# Interface edits in an antibody Fv against Sulfolobaceae ubiquitin

The target is ubiquitin from Sulfolobaceae.

Target sequence: MVKVILRGPLSNTFGQSIFLINDDNLISVLKNFDKFGLIIDQGKVKPGYIVLVNGKDSRLLDTVTLGDSDVVEIIPINHGG

Starting Fv, numbered sequentially along each chain: VH: QVQLQESGPGLVKPSETLSLTCTVSGFSVEDYSLHWVRQAPGKGLEWLGVIYGSEIPFYNTPFTSRLTISVDTSKNQFSLKLSSVTAADTAVYYCARDTVIDDEHWGQGTLVTVSS VL: EIVLTQSPDFQSVTPKEKVTITCRASQSISKLLHWYQQKPDQSPKLLIKHADELVSGIPSRFSGSGSGTDFTLTINSLEAEDAATYYCQQVYDVPLTFGQGTKLEIK

The predicted pose of the binder on its target:
């Protein structure tokens, strides 16, 4: 099970801060709980979010297989246009 | 072996800028979220800020006008600058790697004294 | 800003006793709370992550519990080396914040 941590207001939107997802692909893990399309669009992380895998930026880890010890964090950023 | 080491002047005059460097080994600064935390003598821990993915800083509210956290990937370092210091900025300053993974890592800390 | 209030500020304890330290958040932070131990002249050391996850290498006499606003660190048979200051930290949202600390001393 991969642990997914939603920082800040995302926890209110999805009802909890920590999810356990049974999947080993980062995009599939994110799609599993992103039922509202807030974070993922067309297989990509939308602007306005940072996604970290074990503390590392996800853009460096898109081919990594995830497992039971792995942690995915989703951090909304207030980045003005 | 993951290591973090703070360095910089131990003494800074009031109204000047406090500048600290965290030199790291065992990982690349561009890959991780990096934090600064301080502790005034005899007081509790105070979170100063973070830089996510080497690009996006967030600062604790009282410091938003005075604090800059930045990364130098060519030197594998990240730094803190705190402008317009007063005696209230006297503290031990710690750098730390992200606190949500299996092993968080802290530097040993460096004391900075603000005095005439 | 999320304020964390610890209780007690200070406690003098006898070895082998069970010790509890509480941390109360000013709003719900789910389980996104860490506990640290800090001995004099040392960096903080992570004990518990996410309210109840014991960090590898930390003795099993330490445990954490809670969710939402109320959290507890328990030492289930105090040892002399556990004399230290303990801090909770919320990692729910920036700015990250620490509790004021709880100092434990040996009687």
């Amino acid at each position: 099970m991969v642990k997914v941590i939603l920082r800040g207001p995302l926890s209110n939107t999805f009802g909890q801060s920590i999810f356990l997802i049974n999947d080993d692909n980062l995009i599939s893990v994110l799609k599993n709980f992103d039922k509202f399309g807030l974070i993922i669009d067309q297989g990509k992380v939308k602007p306005g979010y940072i996604v970290l895998v074990n503390g590392k930026d996800s853009r460096l880890l898109d081919t990594v297989t995830l497992g039971d010890s792995d942690v995915v964090e989703i951090i909304p950023i207030n980045h003005g246009g | 072996q993951v290591q973090l080491q703070e360095s910089g002047p131990g003494l800074v005059k009031p109204s000047e800028t406090l500048s600290l460097t965290c030199t790291v080994s065992g990982f690349s600064v561009e890959d991780y979220s990096l934090h600064w935390v301080r502790q005034a003598p005899g007081k509790g821990l105070e979170w100063l800020g973070v830089i996510y993915g080497s690009e996006i800083p967030f600062y604790n509210t009282p410091f938003t006008s005075r604090l800059t956290i930045s990364v130098d990937t060519s030197k594998n370092q990240f730094s803190l600058k705190l402008s317009s210091v007063t005696a209230a900025d006297t503290a031990v300053y710690y750098c730390a790697r992200d606190t949500v993974i299996d092993d968080e890592h802290w530097g040993q800390g460096t004391l900075v004294t603000v005095s005439s | 800003e999320i304020v964390l209030t610890q209780s007690p500020d200070f406690q003098s304890v006898t070895p082998k006793e069970k010790v509890t330290i509480t941390c109360r958040a000013s709003q719900s932070i789910s389980k996104l709370l860490h506990w640290y131990q800090q001995k004099p002249d040392q960096s903080p050391k992570l004990l518990i992550k996410h309210a109840d996850e014991l960090v590898s290498g930390i003795p099993s006499r330490f445990s954490g519990s809670g969710s939402g606003t109320d959290f507890t660190l328990t030492i289930n048979s105090l040892e002399a080396e556990d004399a230290a200051t303990y801090y909770c930290q919320q990692v729910y949202d920036v700015p990250l914040t620490f509790g004021q600390g709880t100092k434990l001393e040996i009687k």

All structures and binding effects described here are predicted by computation, and none has been measured experimentally.

## Variant 1

With heavy Tyr32→Leu and light Glu53→Leu, predicted affinity decreases relative to the starting design, the first reference. Heavy Tyr32 in CDR-H1 rests against target Gly55 and Lys56, while light Glu53 in CDR-L2 forms a salt bridge with target Lys3. Leucine offers neither a flat ring nor a charge, but the variant has no reliable pose to show which loss matters.

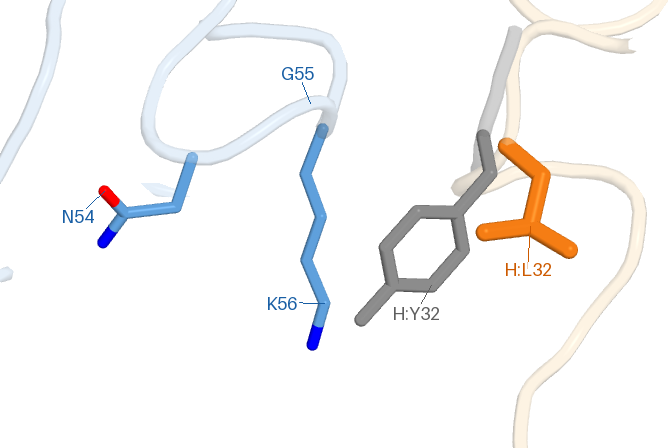
Heavy Tyr32→Leu overlaid on the reference pose near target Gly55 and Lys56, with the old side chain gray, the new one orange and target residues blue. Throughout, dashed lines are the polar contacts of just the one model drawn; the discussion ignores those that don't recur across predictions.

## Variant 2

Heavy Ser33→Asn with heavy Val100→Lys scores far below the reference. Heavy Ser33 only grazes target Leu52 and Gly55, whereas heavy Val100 in CDR-H3 lies against target Glu73. Lysine could in principle pair with that glutamate, yet no dependable complex emerges. Its length may suit the site poorly.

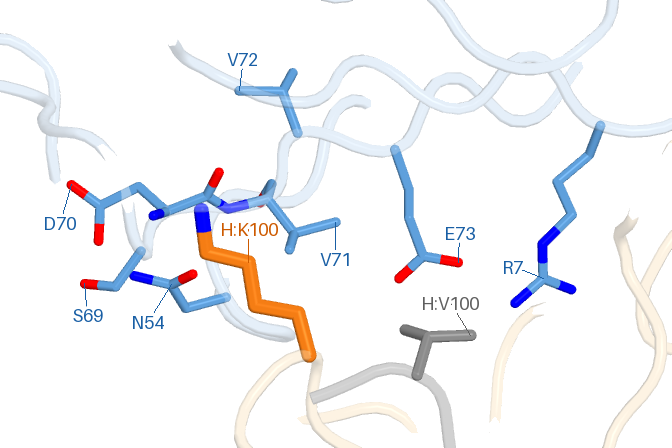
Heavy Val100→Lys overlaid on the reference pose, near target Arg7, Val71 and Glu73.

## Variant 3

Computed binding goes down with heavy Gly53→Glu and light Val91→Trp. Heavy Gly53 in CDR-H2 brushes target Asp57, which might repel a glutamate. Light Val91 in CDR-L3 makes a backbone hydrogen bond to target Arg7 that a bulky indole could disturb. The variant's placement is too uncertain to confirm either idea.

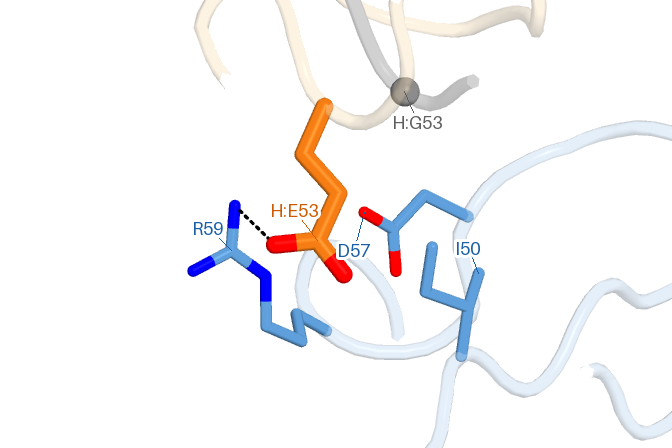
Heavy Gly53→Glu with target Ile50, Asp57 and Arg59.

## Variant 4

An Fv carrying heavy Asp31→Phe and heavy Tyr32→Ile is predicted to bind more weakly. Both original residues touch target Lys56, and the new contacts cannot be assigned. Together with variant 1, this suggests that an aliphatic side chain replaces the ring over target Gly55 poorly.

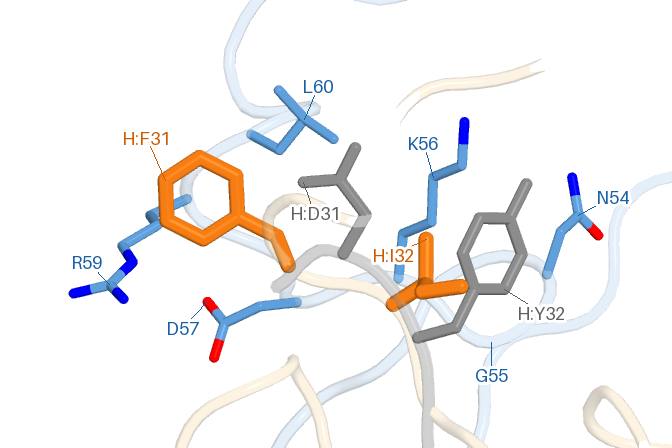
Heavy Asp31→Phe and Tyr32→Ile beside target Gly55, Lys56, Asp57 and Leu60.

## Variant 5

The modelled interface deteriorates sharply with heavy Asp102→Ala and light Leu32→Ile. Light Leu32 in CDR-L1 nestles against target Ile5, Ser17 and Ile18, where β-branched isoleucine may fit badly. Heavy Asp102 has no stable target contact but could support CDR-H3. Without a trustworthy pose, the cause stays open.

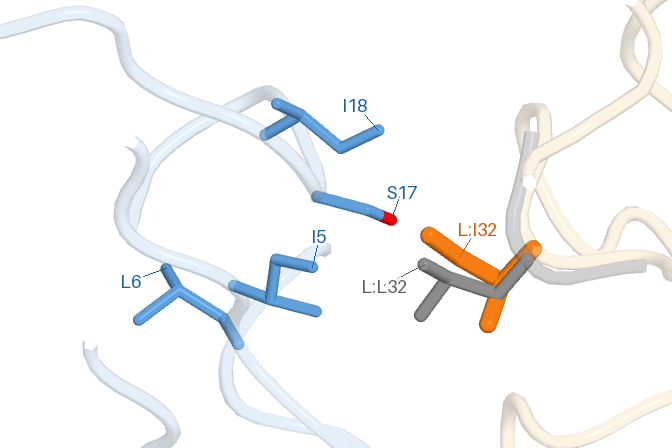
Light Leu32→Ile among target Ile5, Ser17 and Ile18.

## Variant 6

Heavy Tyr52→Leu and heavy Asp102→Arg together decrease predicted affinity greatly. Heavy Tyr52 in CDR-H2 covers target Ile50 and Ile75, a hydrophobic patch that leucine may be too small to span. The charge reversal at heavy position 102 could also contribute, and no clear binding mode is found.

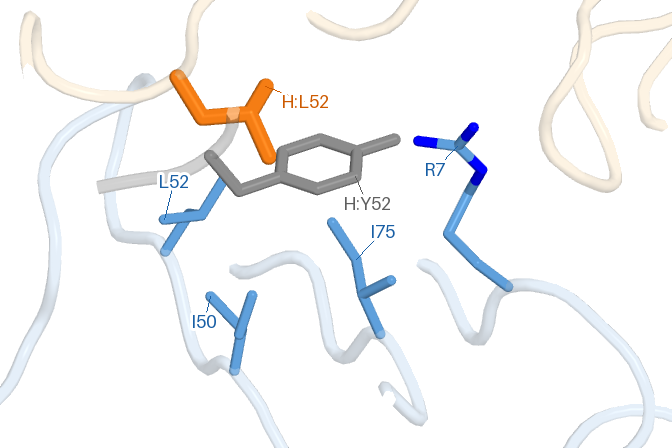
Heavy Tyr52→Leu facing target Ile50, Leu52 and Ile75.

## Variant 7

Combining heavy Tyr52→Val with heavy Val100→Trp sends computed binding far down. The edits remove the ring from target Ile50 and Ile75 and add bulk beside target Glu73. A gap at one site and crowding at the other are plausible, although the complex cannot be modelled with confidence.

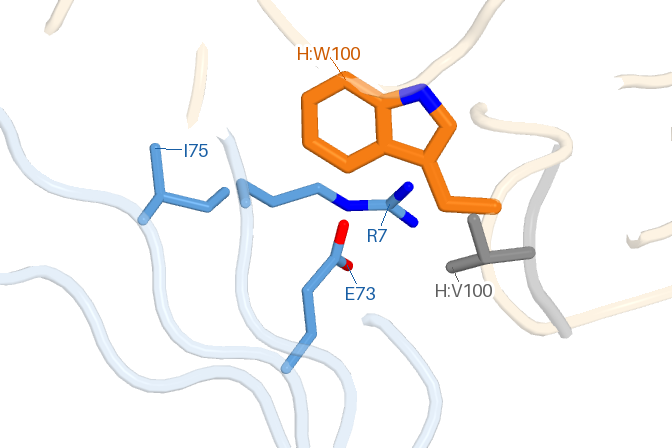
Heavy Val100→Trp near target Arg7, Glu73 and Ile75.

## Variant 8

Light Leu32→Ile with light Tyr92→Trp scores far below the reference. Light Tyr92 in CDR-L3 lies on target Gly8 and hydrogen-bonds to it and to target Ser11, an approach that may be too close for tryptophan. The new geometry is unresolved, and the isoleucine shared with variant 5 is also suspect.

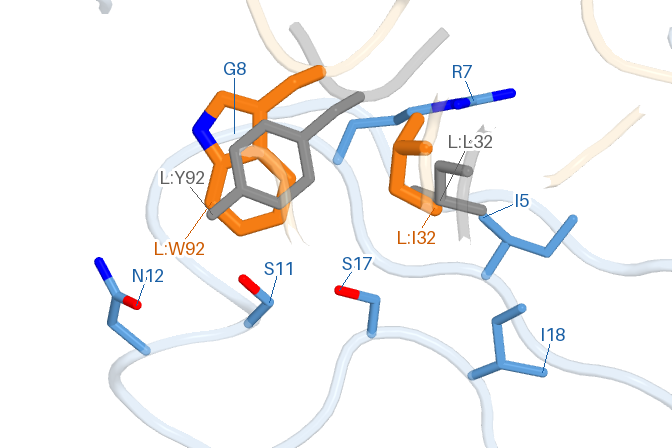
Light Tyr92→Trp and Leu32→Ile with target Ile5, Gly8, Ser11 and Ser17.

## Variant 9

With heavy Asp31→Leu and light Val94→Leu, predicted affinity increases. Heavy Leu31 keeps the contact with target Lys56, reaches target Leu60 and forms a main-chain hydrogen bond with target Asp57. Light position 94, previously without a stable contact, now grazes target Arg7, while heavy Phe58 leaves target Ile77. Hydrophobic packing on target Leu60 and the new hydrogen bond seem the likeliest sources of the gain. Both edits enter the reference.

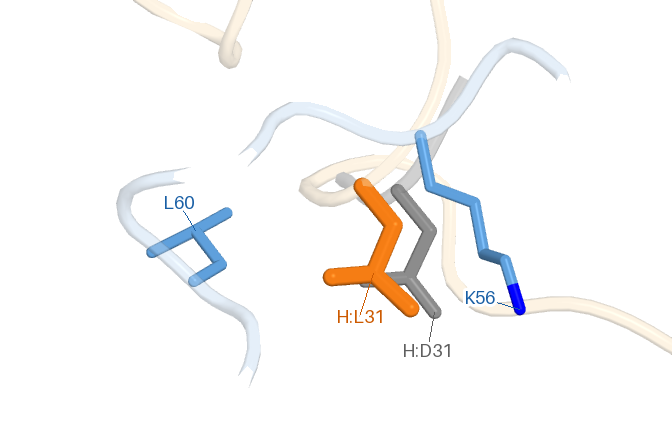
Heavy Asp31→Leu beside target Lys56 and Leu60.

## Variant 10

The modelled interface deteriorates after heavy Leu31→Tyr and light His50→Val. The tyrosine retains the backbone bond to target Asp57 and the contact with target Leu60, but not that with target Lys56. Light position 50 loses its faint contact with target Lys3 and Ile5. Heavy Tyr52 newly reaches target Ile77, apparently without making up the difference.

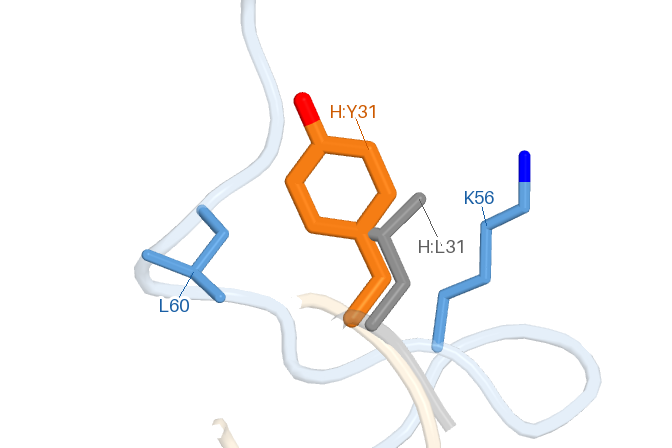
Heavy Leu31→Tyr beside target Lys56 and Leu60.

## Variant 11

Heavy Ile56→Thr with light Tyr92→Phe is predicted to bind more tightly. In CDR-H2, heavy position 56 shifts from target Ile77 to Ile50 and hydrogen-bonds to target Arg59, a dual role suited to threonine's methyl and hydroxyl groups. Heavy Tyr52 adds packing against target Leu52 and a backbone hydrogen bond to the same arginine.

Light Phe92 keeps the packing and main-chain bond with target Gly8, and touches target Ser11 instead of hydrogen-bonding to it. The tyrosine hydroxyl therefore looks dispensable, although neither edit is tested alone. Both are carried into the new reference.

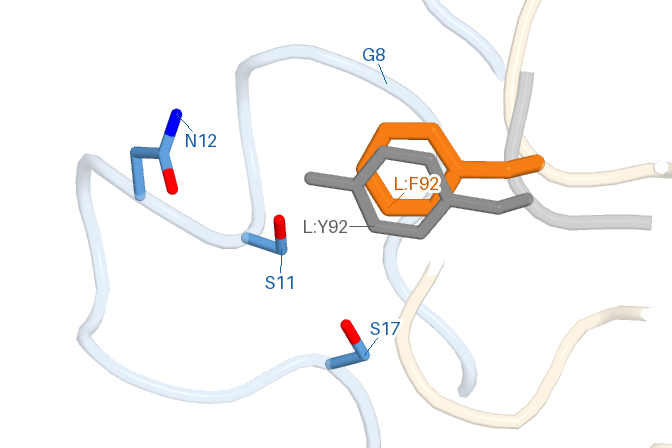
Light Tyr92→Phe near target Gly8, Ser11 and Asn12.

## Variant 12

Predicted affinity decreases with heavy Leu34→Trp and heavy Glu55→Gly. Heavy position 34 has no stable target contact in either form, while glycine removes the salt bridge to target Arg59. Heavy Tyr52 also loses its hold on target Leu52 and Arg59, heavy Leu31 slips from target Leu60 to Lys56, and heavy Asp98 nears the like-charged target Glu73. The bridge may help to position the surrounding loops.

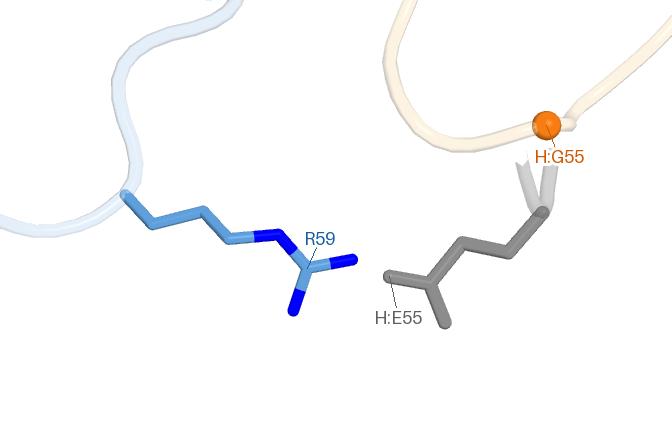
Heavy Glu55→Gly with target Arg59.

## Variant 13

When heavy Glu55→Gly is paired with light Leu32→Phe, computed binding goes down steeply. Target Arg59 loses the salt bridge and its hydrogen bonds with heavy Tyr52 and Thr56. Light Phe32 keeps target Ile5 and adds target Ser17, but light Glu53 parts from target Lys3. As in variant 12, a new backbone bond from heavy Ser54 to target Asp57 seems unable to offset the losses around the arginine.

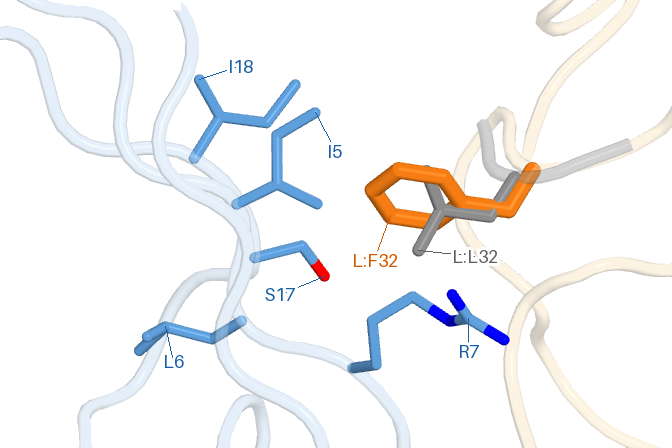
Light Leu32→Phe among target Ile5, Ser17 and Ile18.

## Variant 14

Heavy Asp98→Leu with light Leu32→Phe leaves predicted affinity about the same, and the reference stands. Neither residue at heavy position 98 steadily touches the target. The phenylalanine again reaches target Ser17, while light Ser30 loses its hydrogen bond to that serine and light Glu53 its bridge to target Lys3. Gains and losses may cancel, which suggests that phenylalanine alone does not explain variant 13.

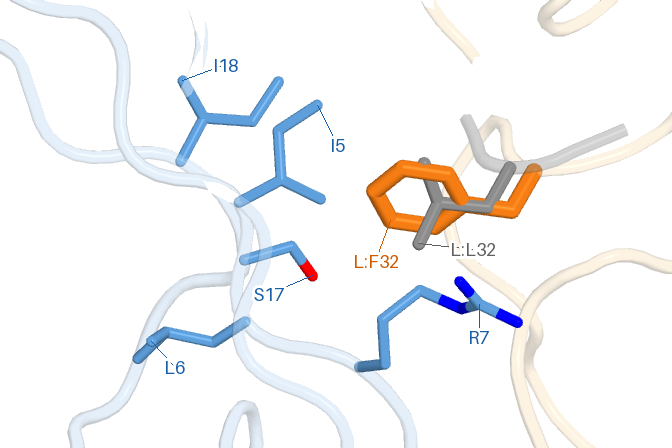
Light Leu32→Phe with target Ile5, Arg7 and Ser17.

## Variant 15

Light Ser30→Asp with light Leu32→Phe scores roughly level with the reference, and neither edit is kept. Aspartate preserves the hydrogen bond to target Ser17, and the ring covers target Ile5 and Ser17. The bridge from light Glu53 to target Lys3 is again absent, so it may be the price of the larger side chain.

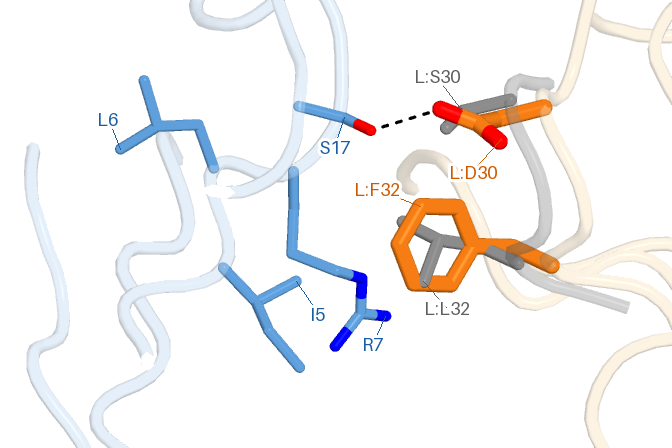
Light Leu32→Phe and Ser30→Asp near target Ile5 and Ser17.

## Variant 16

With heavy Glu55→Trp and light Phe92→Arg, the Fv is predicted to bind far more weakly. Tryptophan cannot form the salt bridge to target Arg59, and arginine puts a flexible, charged chain where a ring lay on target Gly8 and Ser11. Either could be responsible, as no credible pose is obtained.

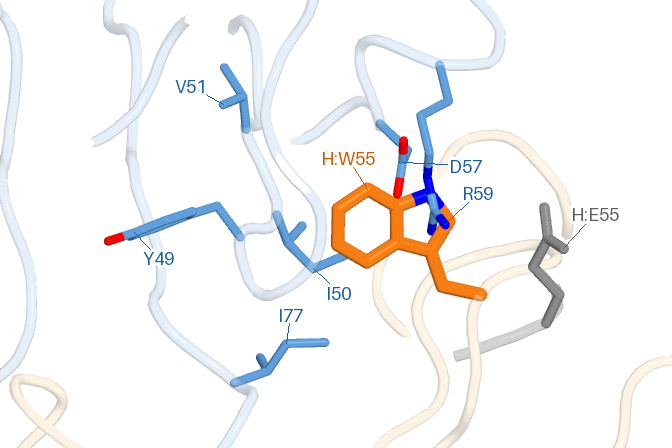
Heavy Glu55→Trp overlaid on the reference pose, near target Ile50, Asp57 and Arg59.

## The resulting design and what the predictions favor

Variant 11 is the best overall, carrying heavy Asp31→Leu and Ile56→Thr with light Tyr92→Phe and Val94→Leu. It scores far above the starting design, and its interface is predicted with moderate confidence.

Final sequence: VH: QVQLQESGPGLVKPSETLSLTCTVSGFSVELYSLHWVRQAPGKGLEWLGVIYGSETPFYNTPFTSRLTISVDTSKNQFSLKLSSVTAADTAVYYCARDTVIDDEHWGQGTLVTVSS VL: EIVLTQSPDFQSVTPKEKVTITCRASQSISKLLHWYQQKPDQSPKLLIKHADELVSGIPSRFSGSGSGTDFTLTINSLEAEDAATYYCQQVFDLPLTFGQGTKLEIK

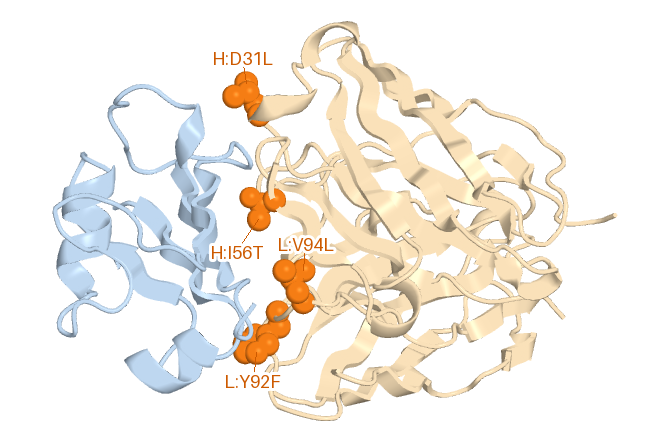
The final complex, with the target pale blue, the binder pale orange and side chains that differ from the start as orange spheres.

Because every variant pairs its edits, preferences at single positions remain inferences. On the heavy chain, the predictions favor a polar network around target Arg59, with an acid at position 55 and a small hydrogen-bonding residue at 56. Beside it they favor aromatic heavy Tyr52 over target Ile50, Leu52 and Ile75, heavy Leu31 against target Leu60, and a ring at heavy 32 over target Gly55 and Lys56. Compact aliphatic residues at heavy 100 and 101 suit the surface around target Val71.

On the light chain, they favor phenylalanine at 92 against target Gly8 and Ser11, leucine at 94 against target Ile75, and leucine at 32 against target Ile5, where phenylalanine also appears tolerated. Serine or aspartate at light 30 can bond to target Ser17, and the bridge to target Lys3 seems less critical than the one to Arg59.

The predictions argue most consistently against removing heavy Glu55. They also disfavor designs with aliphatic replacements for heavy Tyr32 or Tyr52, long or bulky residues at heavy 100, substitutions of heavy Asp102, isoleucine at light 32, or tryptophan or arginine at light 92.